Reshaping a nanobody against a DUF1364 protein

The target is a small DUF1364 domain-containing protein, and the binder is a 122-residue nanobody. The site is a mostly helical surface bordered by loops. Every structure and binding outcome described here is a computer prediction, not a measurement.

Target sequence: MSKSNKLRNSARGQECNIRIPSVCNFNPETTILAHVGSGAGWGGKSRDIEGSFCCSACHDAIDGRTRTPFTAIELKLWAKEGAERTREHWEQIGLIKVPA

Starting nanobody: QVQLQESGGGLVQAGGSLRLSCAASGTTLSKYTTGWYRQAPGKEREFVATILKSGETLYADSVKGRFTISRDNAKNTVYLQMNSLKPEDTAVYYCAVLNRSVRDPDGPWNYWGQGTQVTVSS

In silico complex, binder last:
């Protein structure tokens, strides 16, 4: 199983890390690894490492498929916070390593 | 109990500068996202700037290039350096820290200061 598959599979059953107010459904059954990075283009594995566990409702909101009362910058903020929480989770369970 | 205290507001002429401070107690700011919002009379509260736990910063387009958010972890304080001020920057400026509750539906920010008035005259 590739490293990218391990990262994507690790989203199963996890709580959403993006947590947009009034939007997040908090349903871990819908959680996927959403790509929310803003870095330079790199391979699919690199983009997974910058992703966030994301419920279906937050995913629709950050992709612009649903209307919200929030600005694009506010949505970007929550997505980046979600990615930070997701990397912390992967570090805690040993799926990725952090340089000392 | 988390408390946030803004300071540094005042009256300034257009083109001038101010530095806002937000000192926190009851929490460690470097463990959370912290930011600034502002509210002008008769308008909705709007996003200004944020600094993430990692130190990454985000800015509203209206202030980008003029405002700088920073954090001093030793003083448990976040700052907003405001340069090239314009009359449209006139507002009450609020410091906020992200709610630690992952299930709080009330908004992106759970703890708010009382605000500090910034008035920019032309």

Residues are numbered sequentially along each chain, not by an antibody scheme. At the start, the binder's T50, L52, L58 and W109 gather around the target's hydrophobic L77. Its Y37, T33 and S54 hydrogen-bond to target E74, E81 and E84 respectively, while CDR3 reaches the target's loop residues R19, P21 and F26. Each candidate is made from the best design so far, the parent sequence, and is compared with it.

1. With T33N/L52H, predicted affinity falls sharply, and the parent sequence stays. The candidate has no reliable bound structure, so only the old contacts can guide us. Binder T33 hydrogen-bonds to target E81, and binder L52 lies against target L77, K80 and E84. Asparagine may misplace the hydrogen bond, or polar histidine may fit poorly against those side chains' hydrocarbon portions.

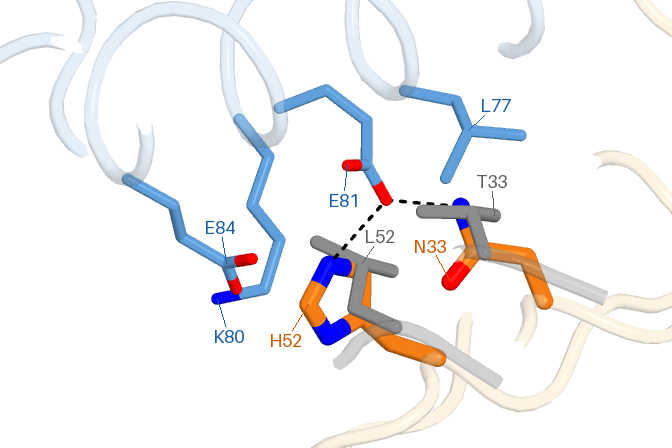
L52H and T33N beside target L77, K80, E81 and E84, with old side chains gray, new ones orange and target residues blue. Dashes in these pictures mark polar contacts in a single prediction; a bond that most other predictions lack is treated as absent in the text.

2. Binding after S54R/L58Q is predicted to be weaker, and both replacements are dropped. Binder R54 gains salt bridges to target E88 and E91 but gives up serine's side-chain hydrogen bond to E84, while binder Q58 trades target K80 for K76. The nanobody shifts, and its Y37 loses the hydrogen bond to target E74. New salt bridges need not repay losses elsewhere.

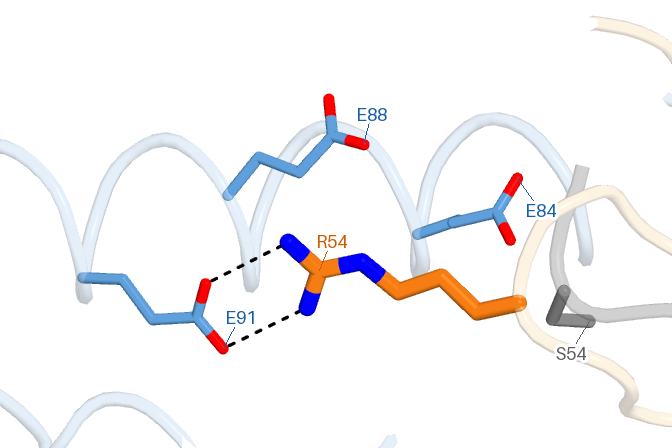
S54R with target E84, E88 and E91.

3. As for L52K/E56T/P108L, this candidate is expected to bind far more loosely and is discarded. Its placement is unresolved. The replacements remove binder E56's salt bridge to target K80 and put a lysine near that same positive residue, which could cause repulsion. They also remove a rigid proline that rests on target P21 and W78.

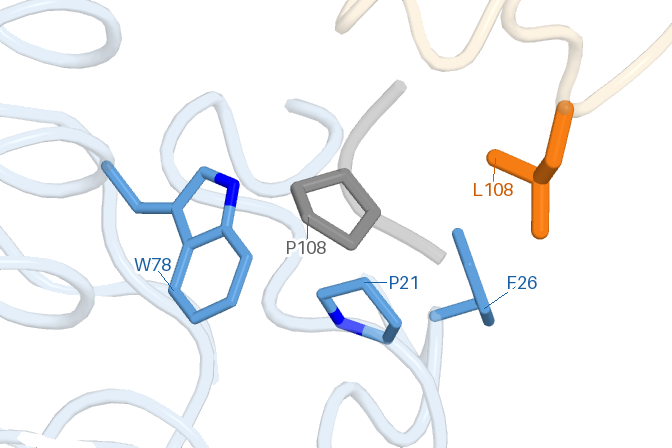
P108L overlaid on the parent's pose, with target P21, F26 and W78.

4. Relative to the parent sequence, E56R/R103T greatly weakens the modelled association and is not kept. No dependable complex emerges. In the parent, binder E56 pairs with target K80, and binder R103 with target E15. Reversing one charge and erasing the other plausibly spoils the electrostatic match in both places.

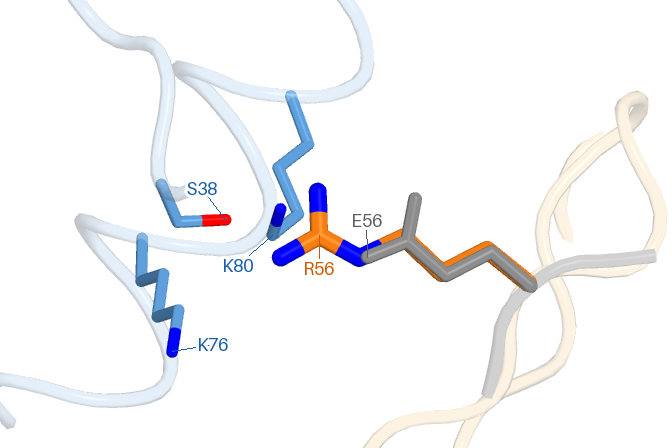
E56R overlaid on the parent's pose, with target S38, K76 and K80.

5. Through E56S/L58N/L98Q, computed affinity drops steeply, so the parent stands. The new contacts cannot be assigned. Besides removing the salt bridge to target K80, the set makes two packing residues polar: binder L58, on target L77 and K80, and binder L98, on target E81. Burying amides without hydrogen-bond partners is generally costly.

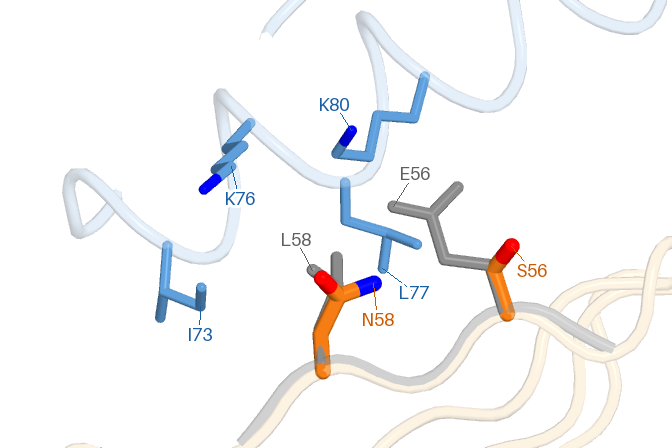
L58N and E56S overlaid on the parent's pose, with target I73, K76, L77 and K80.

6. Predicted binding after K53P/S101Y/D104T is stronger, and this becomes the parent sequence. The new residues only graze the target, and binder K53's salt bridge to target E88 disappears, as does binder T33's hydrogen bond to target E81. Binder R100 gains packing against target R85. These contacts do not readily explain the improvement, though proline may stiffen CDR2 in a useful shape.

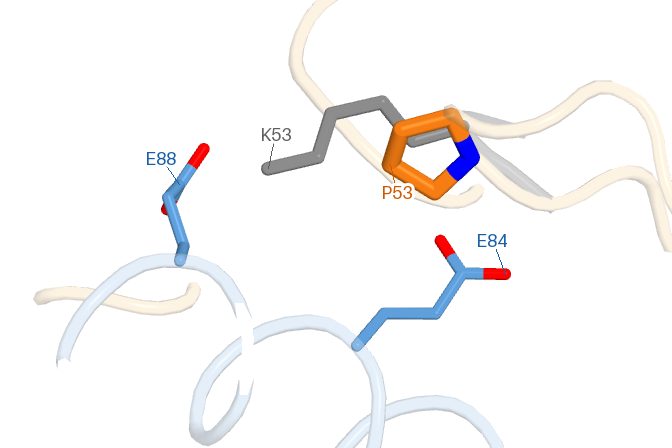
K53P with target E84 and E88.

7. Turning to L52I/P108L, the candidate is predicted to bind much more loosely and is set aside. It settles into no clear position. In the parent, binder L52 contacts target K80 and E84, and binder P108 contacts target P21. Isoleucine branches closer to the backbone than leucine, and losing proline may loosen CDR3, but their effects cannot be separated here.

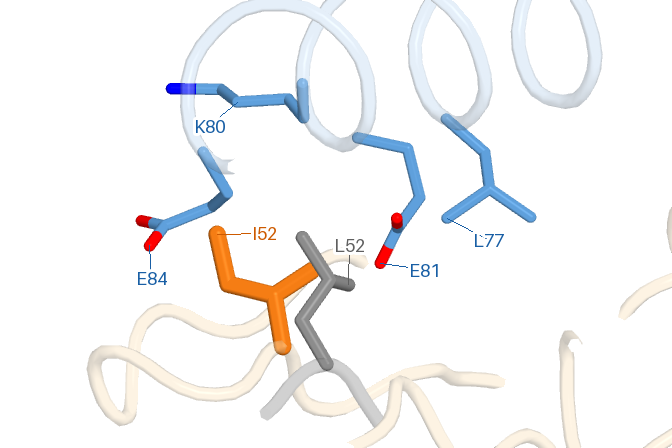
L52I with target L77, K80, E81 and E84.

8. Compared with the parent sequence, T33K/R100W/W109L severely weakens the predicted association and is rejected. The bound geometry is uncertain. Binder R100 forms salt bridges to target E81 and E88 in the parent, which tryptophan cannot reproduce. The set also shrinks binder W109, which covers target L77, and introduces a long, charged lysine near that leucine.

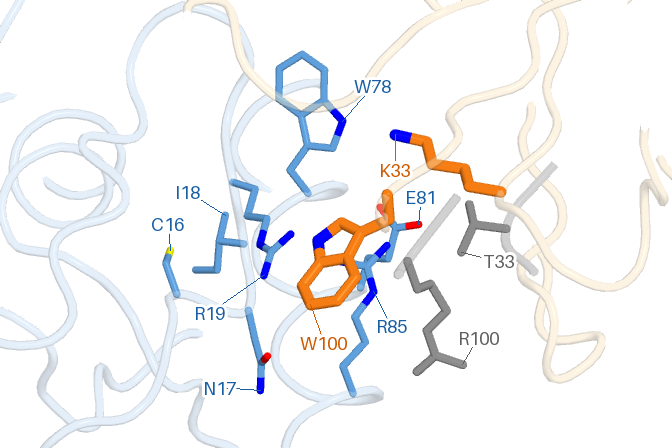
R100W and T33K with target residues including R19, W78, E81 and R85.

9. With L52I/L98F/P105G, expected affinity falls a long way, leaving the parent in place. No trustworthy arrangement is found. Binder L98 sits against target W78 and E81, where phenylalanine might be too bulky. Binder P105 only brushes the target's loops, so any effect of glycine there may come through flexibility.

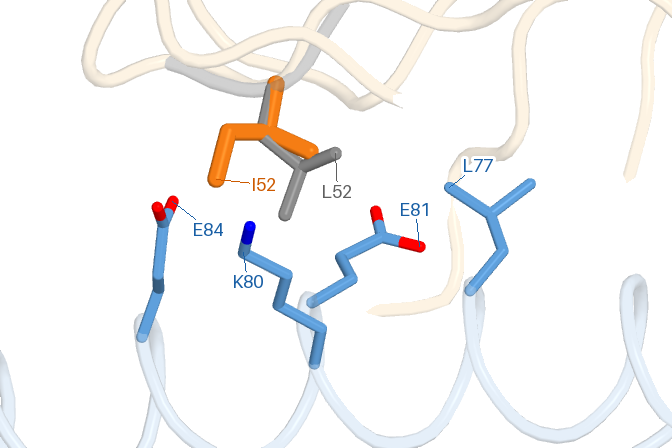
L52I among target L77, K80, E81 and E84.

10. Modelled binding after L52I/P105G is much weaker, and the parent is again retained. This is the previous candidate with binder L98 restored, yet it still lacks a well-defined complex. Phenylalanine's bulk therefore cannot be the whole explanation: the remaining pair is poorly tolerated in this parent.

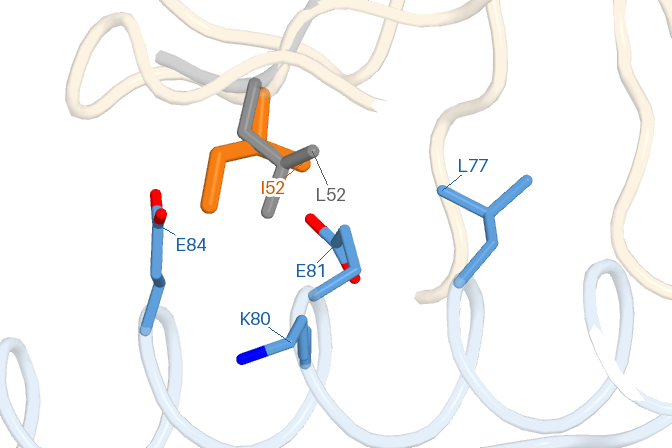
L52I overlaid on the parent's pose, with target L77, K80, E81 and E84.

11. As for L52I/L58G/P105G, this candidate is predicted to bind more tightly and becomes the parent sequence. Binder L58 had pressed against target I73, K76, L77 and K80, whereas glycine hardly reaches the helix. The nanobody repositions: its I52 meets target L77, K80 and E81, its T33 regains the hydrogen bond to target E81, and its F47 reaches target T71. Only L58G separates this candidate from the previous one, so it accounts for the rescue in this background. Removing the side chain probably makes room for a better overall fit.

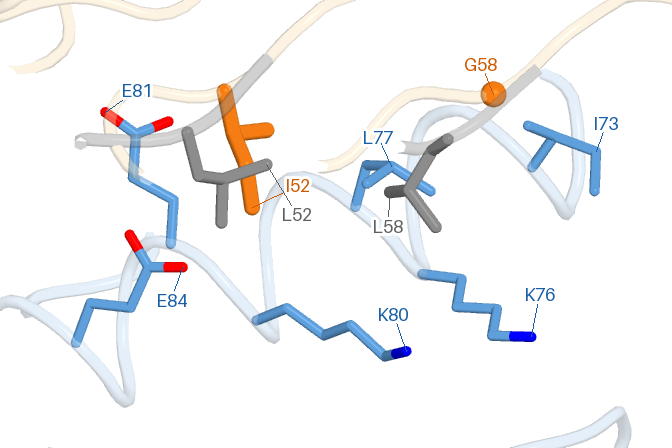
L52I and L58G with target I73, K76, L77, K80, E81 and E84.

12. Relative to the new parent, T33L/G58I/R100D greatly weakens the computed association and is dropped. Binder L33 cannot keep threonine's hydrogen bond to target E81, and binder D100 loses arginine's salt bridge to the same residue. Binder I58 restores bulk, now against target K76. The nanobody moves, losing hydrogen bonds from its K31 backbone to target R85 and from its Y37 to target E74.

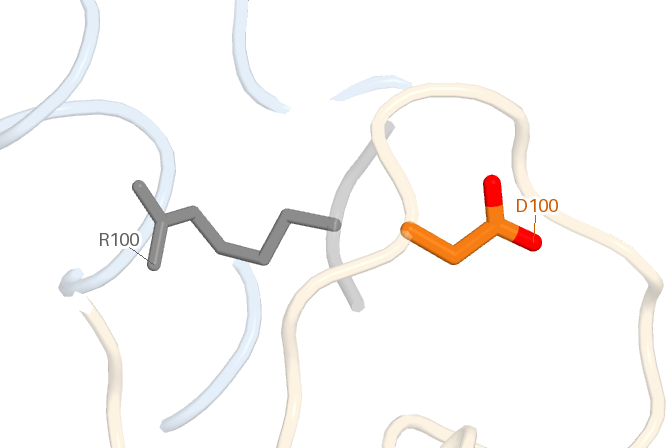
R100D, with the parent binder overlaid on the candidate's pose and no target residue near enough to draw.

13. Through K31N/R100D/W109L, predicted affinity declines sharply, so nothing carries forward. There is no credible new structure to inspect. In the parent, binder K31 bonds to target R85 through its backbone, which asparagine could also do, and binder W109 only skims target W78. That makes R100D, an acid facing target E81, the likeliest cause, although it is not tested alone.

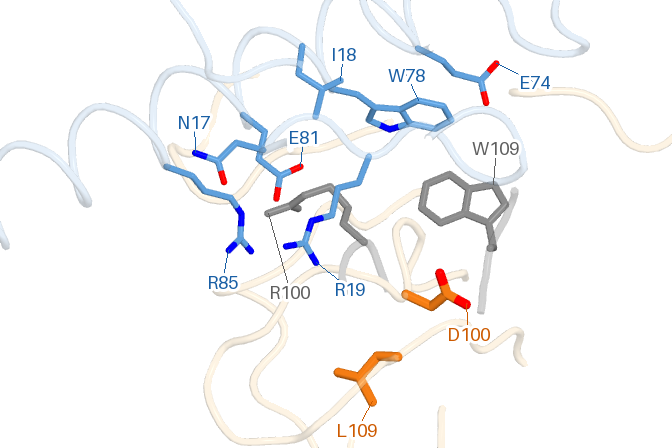
R100D and W109L overlaid on the parent's pose, with target residues including R19, W78 and E81.

14. Binding after I52V/Y101L/R103S is expected to be far weaker, and the parent remains. Binder V52 keeps target L77 but no longer reaches K80 or E81. Binder L101 loses tyrosine's packing on target R19 and its hydrogen bond to R85, while binder S103 loses the hold on target E15 and F26. Shortening all these side chains appears to leave the interface too sparse.

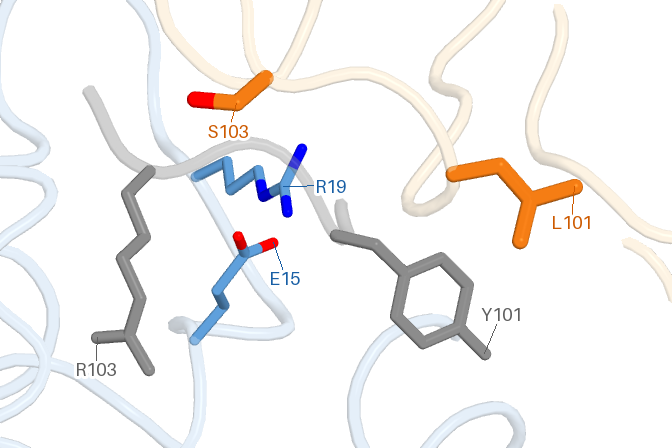
Y101L and R103S with target E15 and R19, the parent binder overlaid on the candidate's pose.

15. In the case of G58D/Y59M/Y101K, the candidate is modelled as binding much more loosely and is discarded. Its orientation is undetermined, but the parent suggests possible mismatches. Aspartate would bring charge near the target's hydrophobic I73 and L77, and lysine would face the target's positive R19 and R85. Binder Y59 has little contact to lose.

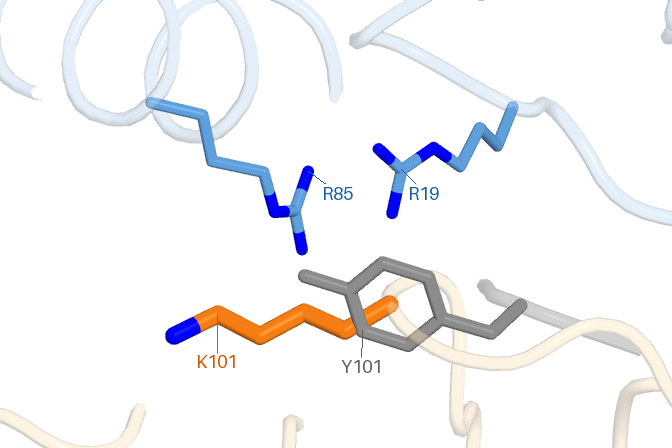
Y101K with target R19 and R85.

16. Against the parent sequence, K31R/S54G strengthens the predicted association, and both replacements are kept. Binder R31 and G54 preserve the backbone hydrogen bonds to target R85 and E84 respectively. Serine's side-chain bond to E84 is lost, along with binder R103's salt bridge to target E15. The contacts leave the gain unexplained, but suggest that those lost interactions are dispensable here.

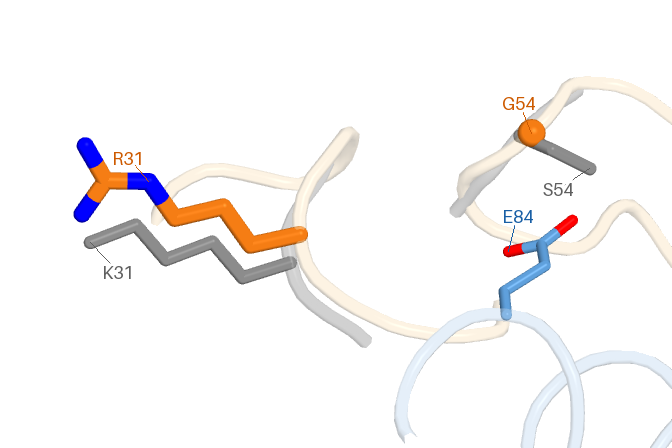
K31R and S54G with target E84.

17. With T33H/Y59E/R100L, computed affinity falls steeply, and the parent is unchanged. Binder H33 hydrogen-bonds to target W78 and E81, and binder E59 stays at the fringe near target I73. Binder L100, however, loses arginine's salt bridge to target E81 and its hydrogen bonds to the target backbone at I18, R19 and W78. Losing that network probably outweighs anything histidine adds.

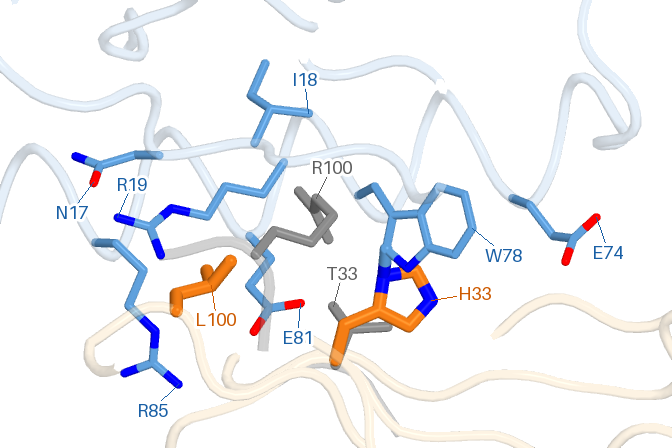
R100L and T33H with target residues including I18, R19, W78 and E81, the parent binder overlaid on the candidate's pose.

The best design is candidate 16, which carries K31R/L52I/K53P/S54G/L58G/S101Y/D104T/P105G. It is predicted to bind far better than the starting nanobody, and its interface is modelled with confidence.

Final nanobody: QVQLQESGGGLVQAGGSLRLSCAASGTTLSRYTTGWYRQAPGKEREFVATIIPGGETGYADSVKGRFTISRDNAKNTVYLQMNSLKPEDTAVYYCAVLNRYVRTGDGPWNYWGQGTQVTVSS

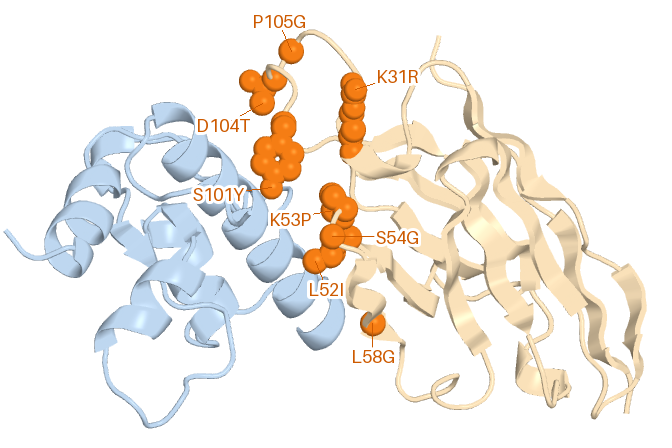
The final complex, with the target pale blue, the binder pale orange and side chains that differ from the start as orange spheres.

For this target, the predictions favor a binder that covers the helical surface and reaches into the adjoining loop. Around target L77 they favor close packing from binder T50 and I52, with an acidic E56 to meet target K80. Isoleucine at binder position 52 succeeds only alongside glycine at 58. The binder's framework aromatics also take part, with Y37 bonding to target E74 and F47 covering target T71 and I73.

At target E81, the favored partners are a small hydrogen-bond donor, binder T33, and a long positive side chain, binder R100, which also engages the target's loop backbone. An aromatic Y101 on the binder suits target R19 and R85, while binder L98 and W109 supply hydrophobic contact with target W78 and P21. Binder positions 31 and 54 bond through their backbones.

The predictions disfavor sets that remove the binder's charge at 56 or 100, place lysine near the target's positive residues, or restore a side chain at 58. Because every candidate combines replacements, these preferences are best read as applying to residues in combination.